Minibinder design against LrpC

The target is the HTH-type transcriptional regulator LrpC from Pseudomonadota.

Target sequence: MKLLRSAKLFFDDIDRHHIRRLHGDSRTSIRTLAAEVGLSAPGCSERLKRLEDRRVIRRFTIDFEAAPLGYAIQAIVRVKSLPGQFSLIEKLIQETPECVTCFKVTGEDDFVCHFFLRSVEHLDEVLIRLHGKADTHTSIVKTLPVDRRLPPL

Starting binder sequence: GREDLRRARRLVRKFLRTGDLEMGFEKLEGVLHDVHEALEDEDDEEFYSIAEQYSDLRNRFFKAKGPSPEEEERYKAALIKIMKKLIRYLQ

Predicted complex (target, then binder):
């Protein structure tokens, strides 16, 4: 309720434009953004600062291609901890640098993990730390029909 | 809180001095957002009435391109009114 009211009160079409524009090209200048929406540069700067301060814009980062970095394989691994192993499994996942994203989920599984690996053999080496502590189910990623994009704003 | 009240008072003084509508809107939004984040009562209709008046005025102002001097004075008066309502609410 409070989050929905906040979005209605404190998030407008200029904010939506800035987020869309910067998502498409994060190197877009403040001058360009201001001109596109009819703001002064100081006004645009203040608005962007507010979006960052509220963590609507969480951070600026880069996207990357993993294959040239030697990561030929991506895997999605569903993880179900055995009784009493939940915290240990979470810690082991956090300590596994090949796991780039991990969702703690509802339903039959406890975690859904996204791994970048050099080979299927590398995947086995990474997952061995979970053996005896969790059941895992692995899918190798074939293609990405949709790659990280903004939800409707 | 008391910090939000001090911020709101400084804001109205600065706005009366400068008349800078763009910055007045942006700074007022900051105070309103911080008050909203601290709000314990999700049914605080007095606060939400003030916030909705702000939101409506902001949306009209930023959609208007090149308001006349008369329109600018009306926007300034309306924004000051909202700032003063917020100060009363915080007292």
């Amino acid at each position: 309720m409070k989050l929905l009211r906040s979005a209605k009160l404190f998030f407008d079409d200029i904010d939506r434009h800035h987020i869309r524009r910067l998502h498409g090209d994060s190197r877009t200048s403040i001058r360009t953004l201001a001109a596109e929406v009819g703001l002064s540069a100081p006004g645009c700067s203040e608005r962007l600062k507010r979006l960052e301060d509220r963590r609507v814009i969480r951070r600026f980062t880069i996207d990357f291609e993993a294959a040239p970095l030697g990561y030929a394989i991506q895997a999605i691994v569903r993880v179900k901890s055995l009784p009493g192993q939940f915290s240990l499994i979470e810690k082991l996942i956090q300590e596994t640098p090949e796991c780039v994203t991990c969702f703690k989920v509802t339903g039959e599984d406890d975690f859904v993990c996204h791994f970048f690996l050099r080979s299927v053999e590398h995947l086995d080496e990474v997952l061995i730390r979970l053996h005896g502590k969790a059941d895992t189910h692995t899918s190798i990623v074939k293609t990405l029909p949709v790659d990280r994009r903004l939800p409707p704003l | 809180g008391r910090e939000d009240l001090r911020r709101a008072r400084r804001l109205v003084r600065k706005f009366l001095r400068t008349g800078d509508l763009e910055m007045g809107f942006e700074k007022l939004e900051g105070v309103l957002h911080d008050v909203h984040e601290a709000l314990e009562d999700e049914d605080d209709e007095e606060f939400y009435s003030i916030a909705e008046q702000y939101s409506d005025l902001r949306n009209r102002f930023f959609k208007a391109k090149g308001p006349s001097p008369e329109e600018e004075e009306r926007y300034k008066a309306a924004l000051i009114k909202i700032m003063k309502k917020l100060i009363r609410y915080l007292q």

Every structure and binding outcome here comes from a model, and none has been measured.

Round 1. Alanine goes in place of both Glu22 (binder helix 2) and Tyr48 (helix 3). Set against the working design, initially the starting binder, the variant's predicted binding is far inferior. Glu22 lies against target Leu39 and Ser40 and hydrogen-bonds to the serine, while Tyr48 covers target Arg5 and Leu9. Alanine is probably too small for these jobs, but the variant has no reliable pose and the losses cannot be separated.

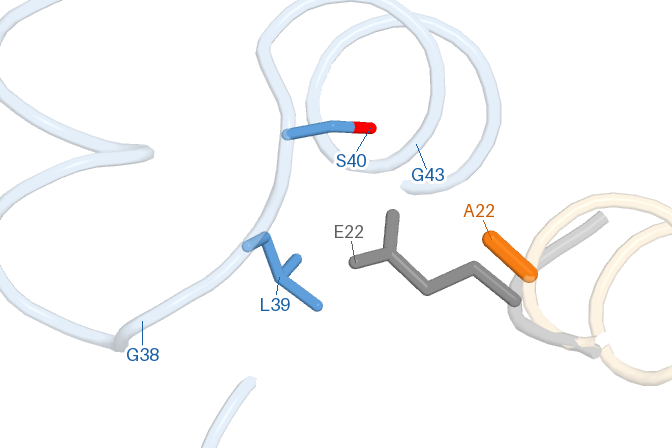
Alanine in place of Glu22, laid onto the earlier pose near target Leu39 and Ser40, with the old side chain gray, the new one orange and target residues blue. Each close-up shows one of several predicted models, with close polar atoms joined by dashes; the discussion ignores those that don't recur across predictions.

Round 2. With aspartate in place of Glu37 (helix 2) and tryptophan in place of Tyr48, predicted binding holds. Asp37 trades a backbone hydrogen bond to target Lys2 for a salt bridge with target Arg54. Trp48 still covers target Arg5 and Leu9 and also reaches Ser6, suggesting room for a larger ring. Binder Glu29 loses its own bridge to Arg54, so gains and losses may cancel. Neither edit is kept.

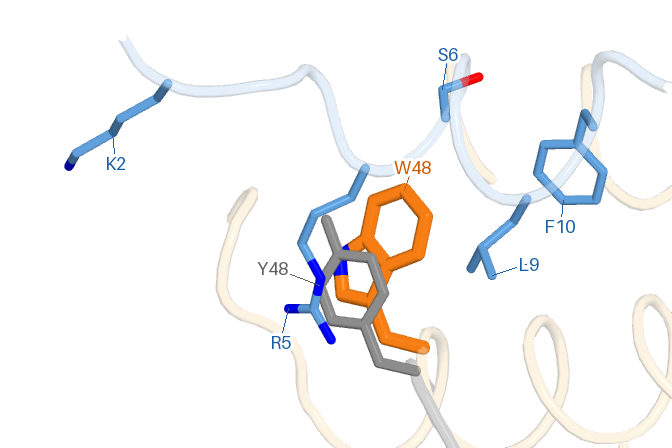
Tryptophan in place of Tyr48, with target Arg5, Ser6 and Leu9.

Round 3. Glutamine in place of Glu22 is neutral for predicted binding. The amide stays against target Leu39, keeps the hydrogen bonds to Ser40 and adds another to the backbone of Gly38. This target loop seems to need a hydrogen-bonding partner, which does not have to be charged. The working design retains Glu22.

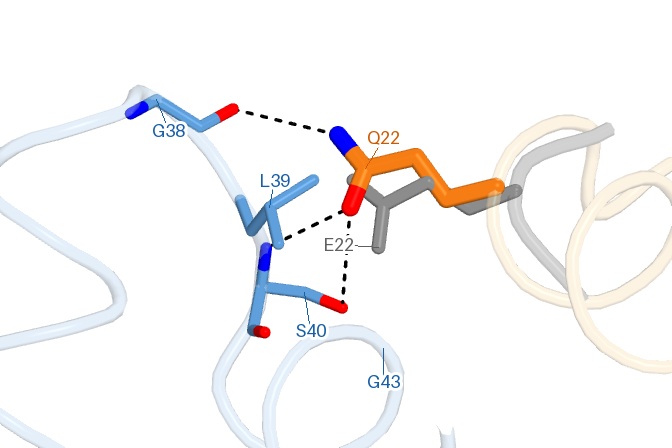
Glutamine in place of Glu22, with target Gly38, Leu39 and Ser40.

Round 4. The edits are aspartate in place of Glu29 (helix 2) and alanine in place of Glu52 (helix 3); relative to the working design, modelled binding persists essentially unchanged. The shorter Asp29 still pairs with target Arg50 and Arg54. It gives up packing on target Phe10 but also avoids the like charge of Asp15. Ala52 loses a salt bridge to target Arg5 and only grazes Leu9, so that bridge appears dispensable in this combination. The pair is set aside.

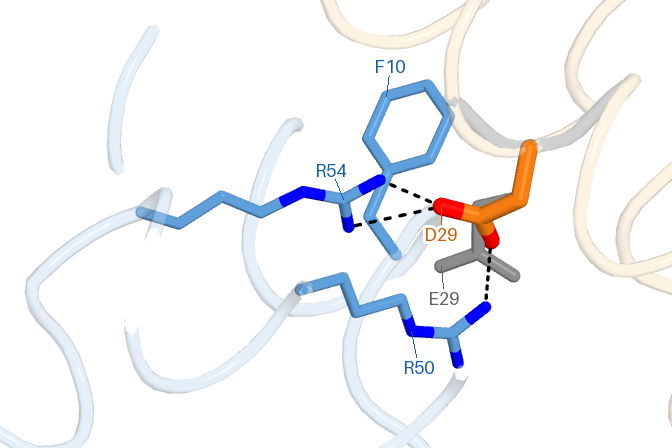
Aspartate in place of Glu29, with target Phe10, Arg50 and Arg54.

Round 5. A variant with aspartate in place of Glu42 (the loop after helix 2) and methionine in place of Arg58 (helix 3) is predicted to bind far more poorly than the working design. Glu42 hydrogen-bonds through its backbone to target Arg5. Arg58 forms a salt bridge with target Asp12 and hydrogen-bonds to the backbone of Leu9, and methionine can reproduce neither interaction. That is a plausible cause, though the variant's placement is uncertain and Asp42 may contribute. Both edits are dropped.

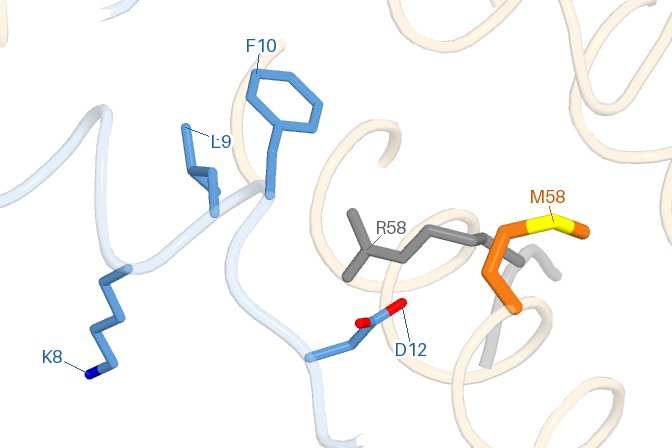
Methionine in place of Arg58, with target Leu9 and Asp12.

Round 6. With glutamine in place of Glu22 and arginine in place of Glu26 (helix 2), predicted binding worsens sharply. The model finds no dependable arrangement for the complex. Gln22 alone is tolerated in round 3, which points to Arg26. The original glutamate forms salt bridges with target Arg47 and Arg50, so the edit presumably turns attraction into repulsion. The working design stands.

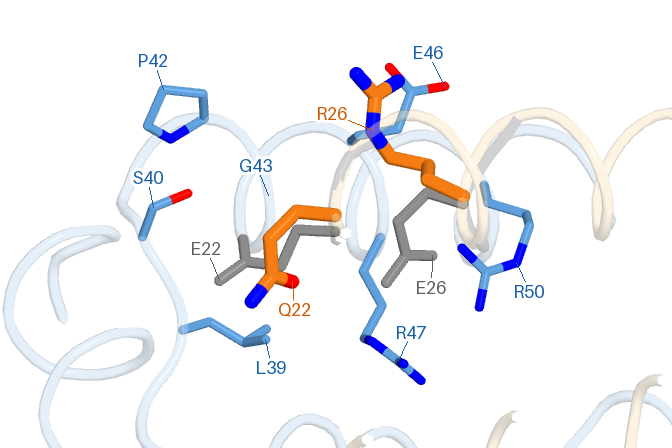
Arginine in place of Glu26 and glutamine in place of Glu22, laid onto the earlier pose near target Ser40, Arg47 and Arg50.

Round 7. Tyrosine in place of His36 (helix 2) is neutral for computed binding. Either ring rests against target Lys2, Ser6 and Phe10, and tyrosine adds hydrogen bonds to the backbone of Lys2 and Ser6. These bring no evident benefit, perhaps because they only replace bonds to water. His36 stays.

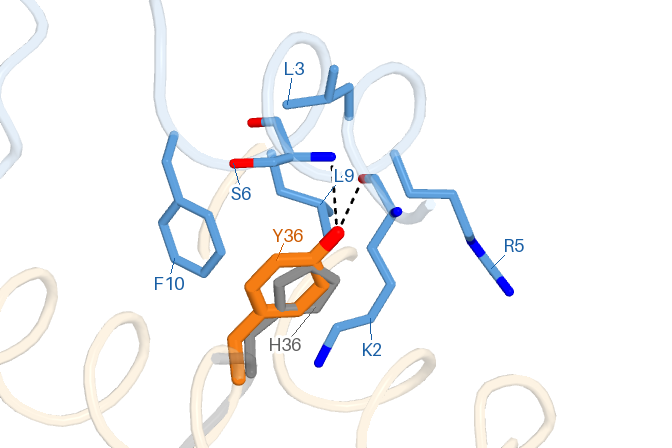
Tyrosine in place of His36, with target Lys2, Ser6 and Phe10.

Round 8. The edits are tyrosine in place of His33 (helix 2) and alanine in place of Ser55 (helix 3); relative to the working design, predicted binding improves. Tyr33 meets target Phe10 and Arg54, as histidine does, and Ala55 meets target Leu9, as serine does, so the contacts alone do not explain the gain. A larger ring may cover the phenylalanine and arginine better, while alanine favors a helix and suits a nonpolar neighbor. Binder Glu29 also no longer sits close to target Asp15. Neither edit can be credited alone, and both enter the working design.

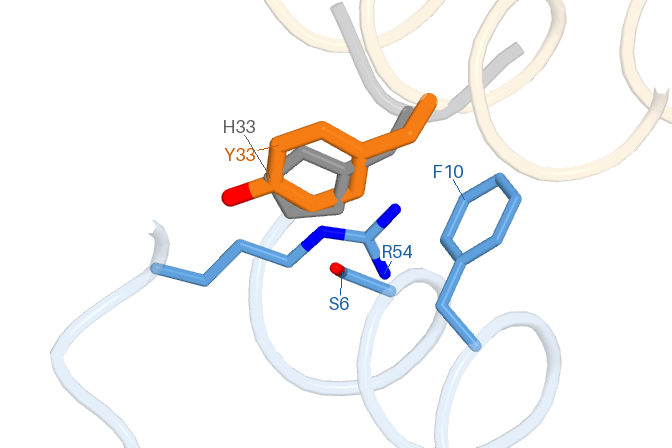
Tyrosine in place of His33, with target Phe10 and Arg54.

Round 9. A variant with phenylalanine in place of Glu29 is compared with the updated working design, and its predicted binding is inferior. The ring still lies against target Phe10 and Arg50, but the salt bridges to Arg50 and Arg54 disappear. Binder Arg58 also ends up near the like charge of target Arg47. Packing alone apparently cannot substitute for a polar partner beside these arginines. The edit is discarded.

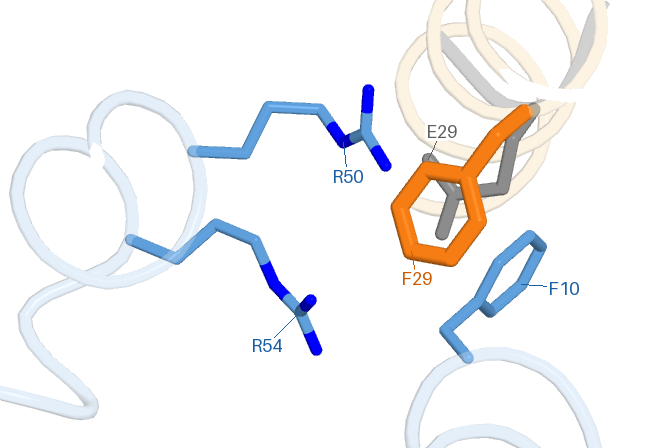
Phenylalanine in place of Glu29, with target Phe10, Arg50 and Arg54.

Round 10. With glutamine in place of Phe62 (helix 3), expected binding holds. Phe62 touches the nonpolar side chains of target Ile14 and Leu39. Glutamine keeps Ile14, loses Leu39 and hydrogen-bonds to target Asp12, which looks like an even exchange of packing for polar contact. Phe62 is retained.

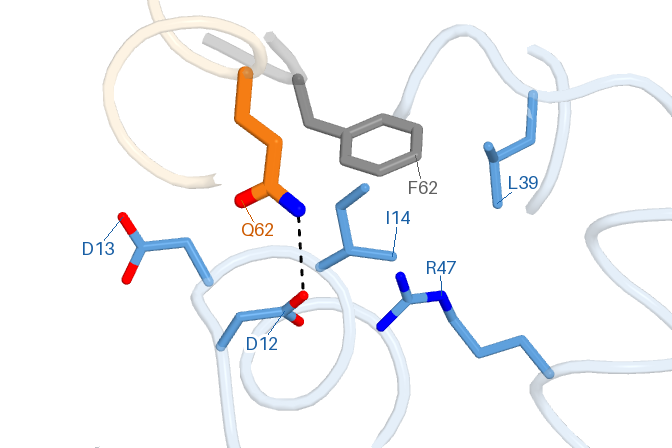
Glutamine in place of Phe62, with target Asp12, Ile14 and Leu39.

Round 11. Arginine in place of Glu37, together with phenylalanine in place of binder Leu39 (the loop after helix 2), is neutral for predicted binding. Position 37 loses its backbone hydrogen bond to target Lys2, while position 39, previously just brushing that lysine, gains one. Lys2 engages the binder's main chain here, which may be why the side chains matter little. Neither edit is adopted.

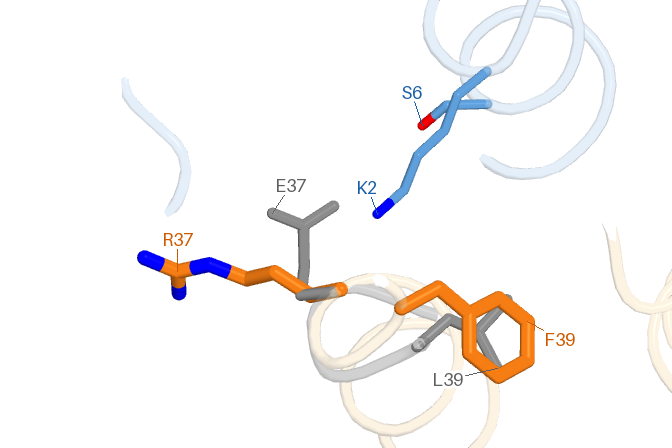
Arginine in place of Glu37 and phenylalanine in place of binder Leu39, with target Lys2 and Ser6.

Round 12. The edits are aspartate in place of Glu45 (helix 3) and asparagine in place of Tyr48; relative to the working design, modelled binding deteriorates greatly. Glu45 has a salt bridge to target Arg5 in the working design, whereas the shorter Asp45 makes no lasting contact. Asn48 hardly reaches Arg5 and leaves target Leu9, which binder Ala51 also loses. With rounds 1 and 2, this suggests that position 48 needs a large ring, although it is never edited alone. Both edits are rejected.

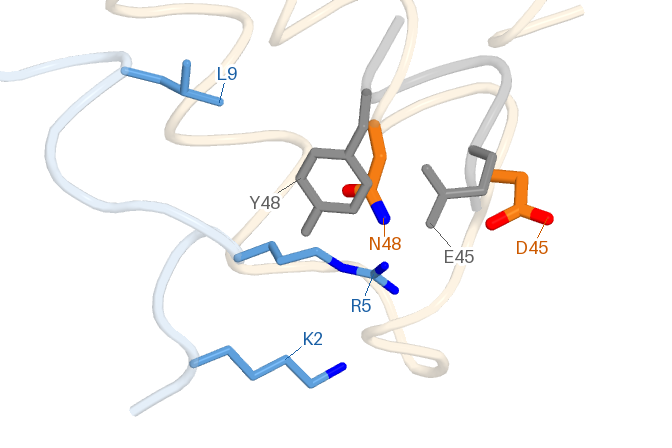
Asparagine in place of Tyr48 and aspartate in place of Glu45, with target Arg5 and Leu9.

Round 13. Set against the working design, a variant with arginine in place of Glu22 and glycine in place of Glu42 is far inferior in predicted binding. Arg22 loses the hydrogen bonds to target Ser40 and only skims Val37 and Gly38, while Gly42 loses the glutamate's contact with target Lys2. The binder shifts, and its Glu26 takes over Ser40 at the cost of its salt bridges to target Arg47 and Arg50. Arginine may be too long for the Ser40 site, but glycine could also loosen the binder's loop. The working design is unchanged.

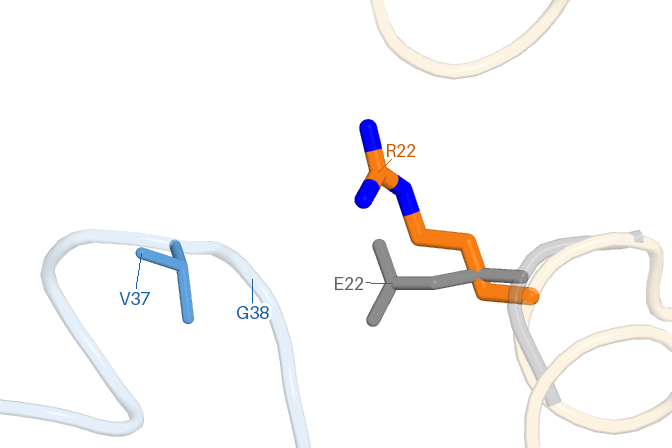
Arginine in place of Glu22 near target Val37 and Gly38, with the old binder laid onto the new pose.

Round 14. With arginine in place of both Glu26 and Glu45, predicted binding worsens. Arg26 finds a salt bridge with target Glu46 but gives up those with Arg47 and Arg50. Arg45 no longer holds target Arg5, and binder Glu52 loses its bridge to that residue too. Each edit brings positive charge toward target arginines, a likely reason for the decline, though their shares are unknown. Neither is carried forward.

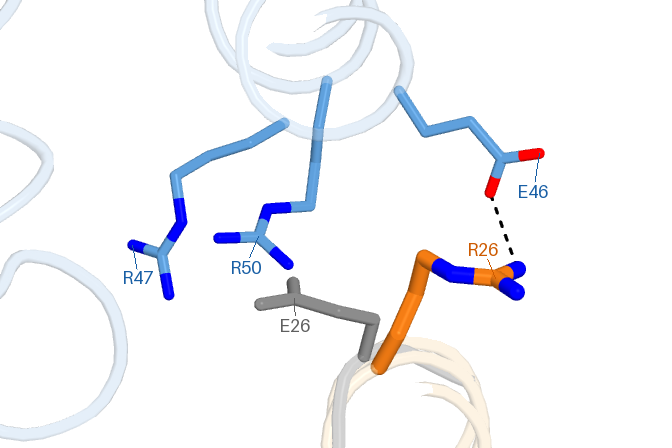
Arginine in place of Glu26, with target Glu46, Arg47 and Arg50.

Round 15. Asparagine in place of Glu29 helps predicted binding. The salt bridges go, but Asn29 still lies against target Arg50 and hydrogen-bonds to Arg54 and to the backbone of Phe10. Binder Glu26 also regains contact with target Glu46. Unlike a carboxylate, the amide can both donate and accept hydrogen bonds, which may let it serve a backbone carbonyl and an arginine at once. Read alongside Asp29 and Phe29, this suggests that well-placed polar groups matter more here than charge. The edit joins the working design.

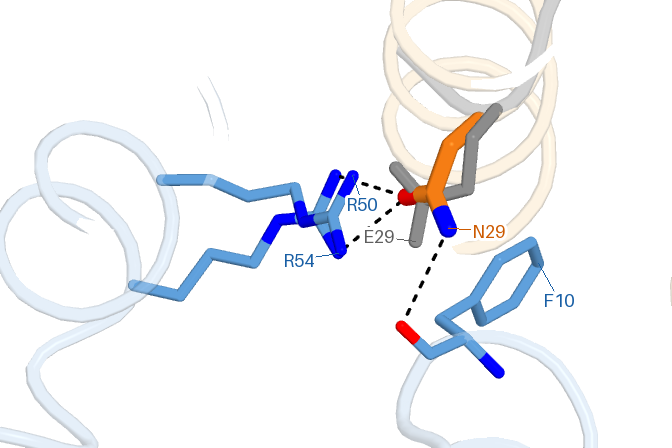
Asparagine in place of Glu29, with target Phe10, Arg50 and Arg54.

The best design overall carries Asn29, Tyr33 and Ala55. It has a confidently modelled interface and is predicted to bind far better than the starting binder.

Final binder sequence: GREDLRRARRLVRKFLRTGDLEMGFEKLNGVLYDVHEALEDEDDEEFYSIAEQYADLRNRFFKAKGPSPEEEERYKAALIKIMKKLIRYLQ

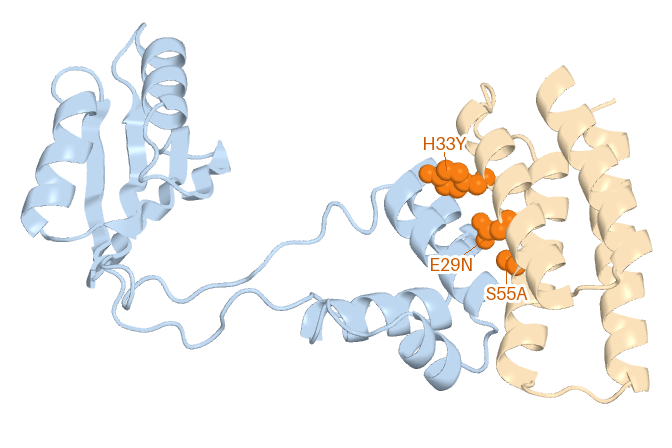
The whole final complex, with the target pale blue, the binder pale orange and side chains that differ from the start as orange spheres.

The predictions favor a binder that covers target Leu9 and Phe10 with rings and nonpolar side chains. On the binder, that means tyrosine or tryptophan at 48, histidine or tyrosine at 36, and Tyr33 together with Ala55, supported by Leu32 and Ala51.

Around that patch, the predictions favor matched polar partners: glutamate or glutamine at binder position 22 for target Ser40, glutamate at 26 for Arg47 and Arg50, and asparagine at 29 for Arg54 and the Phe10 backbone. Binder Arg58, facing target Asp12, and Glu45, near target Arg5, also look worth keeping. Binder positions 37, 39, 52 and 62 appear more forgiving.

The models disfavor phenylalanine at binder position 29. On the evidence of paired edits, they also disfavor arginine at 22, 26 or 45, alanine at 22, small side chains at 48, methionine at 58, and shortening Glu42 or Glu45.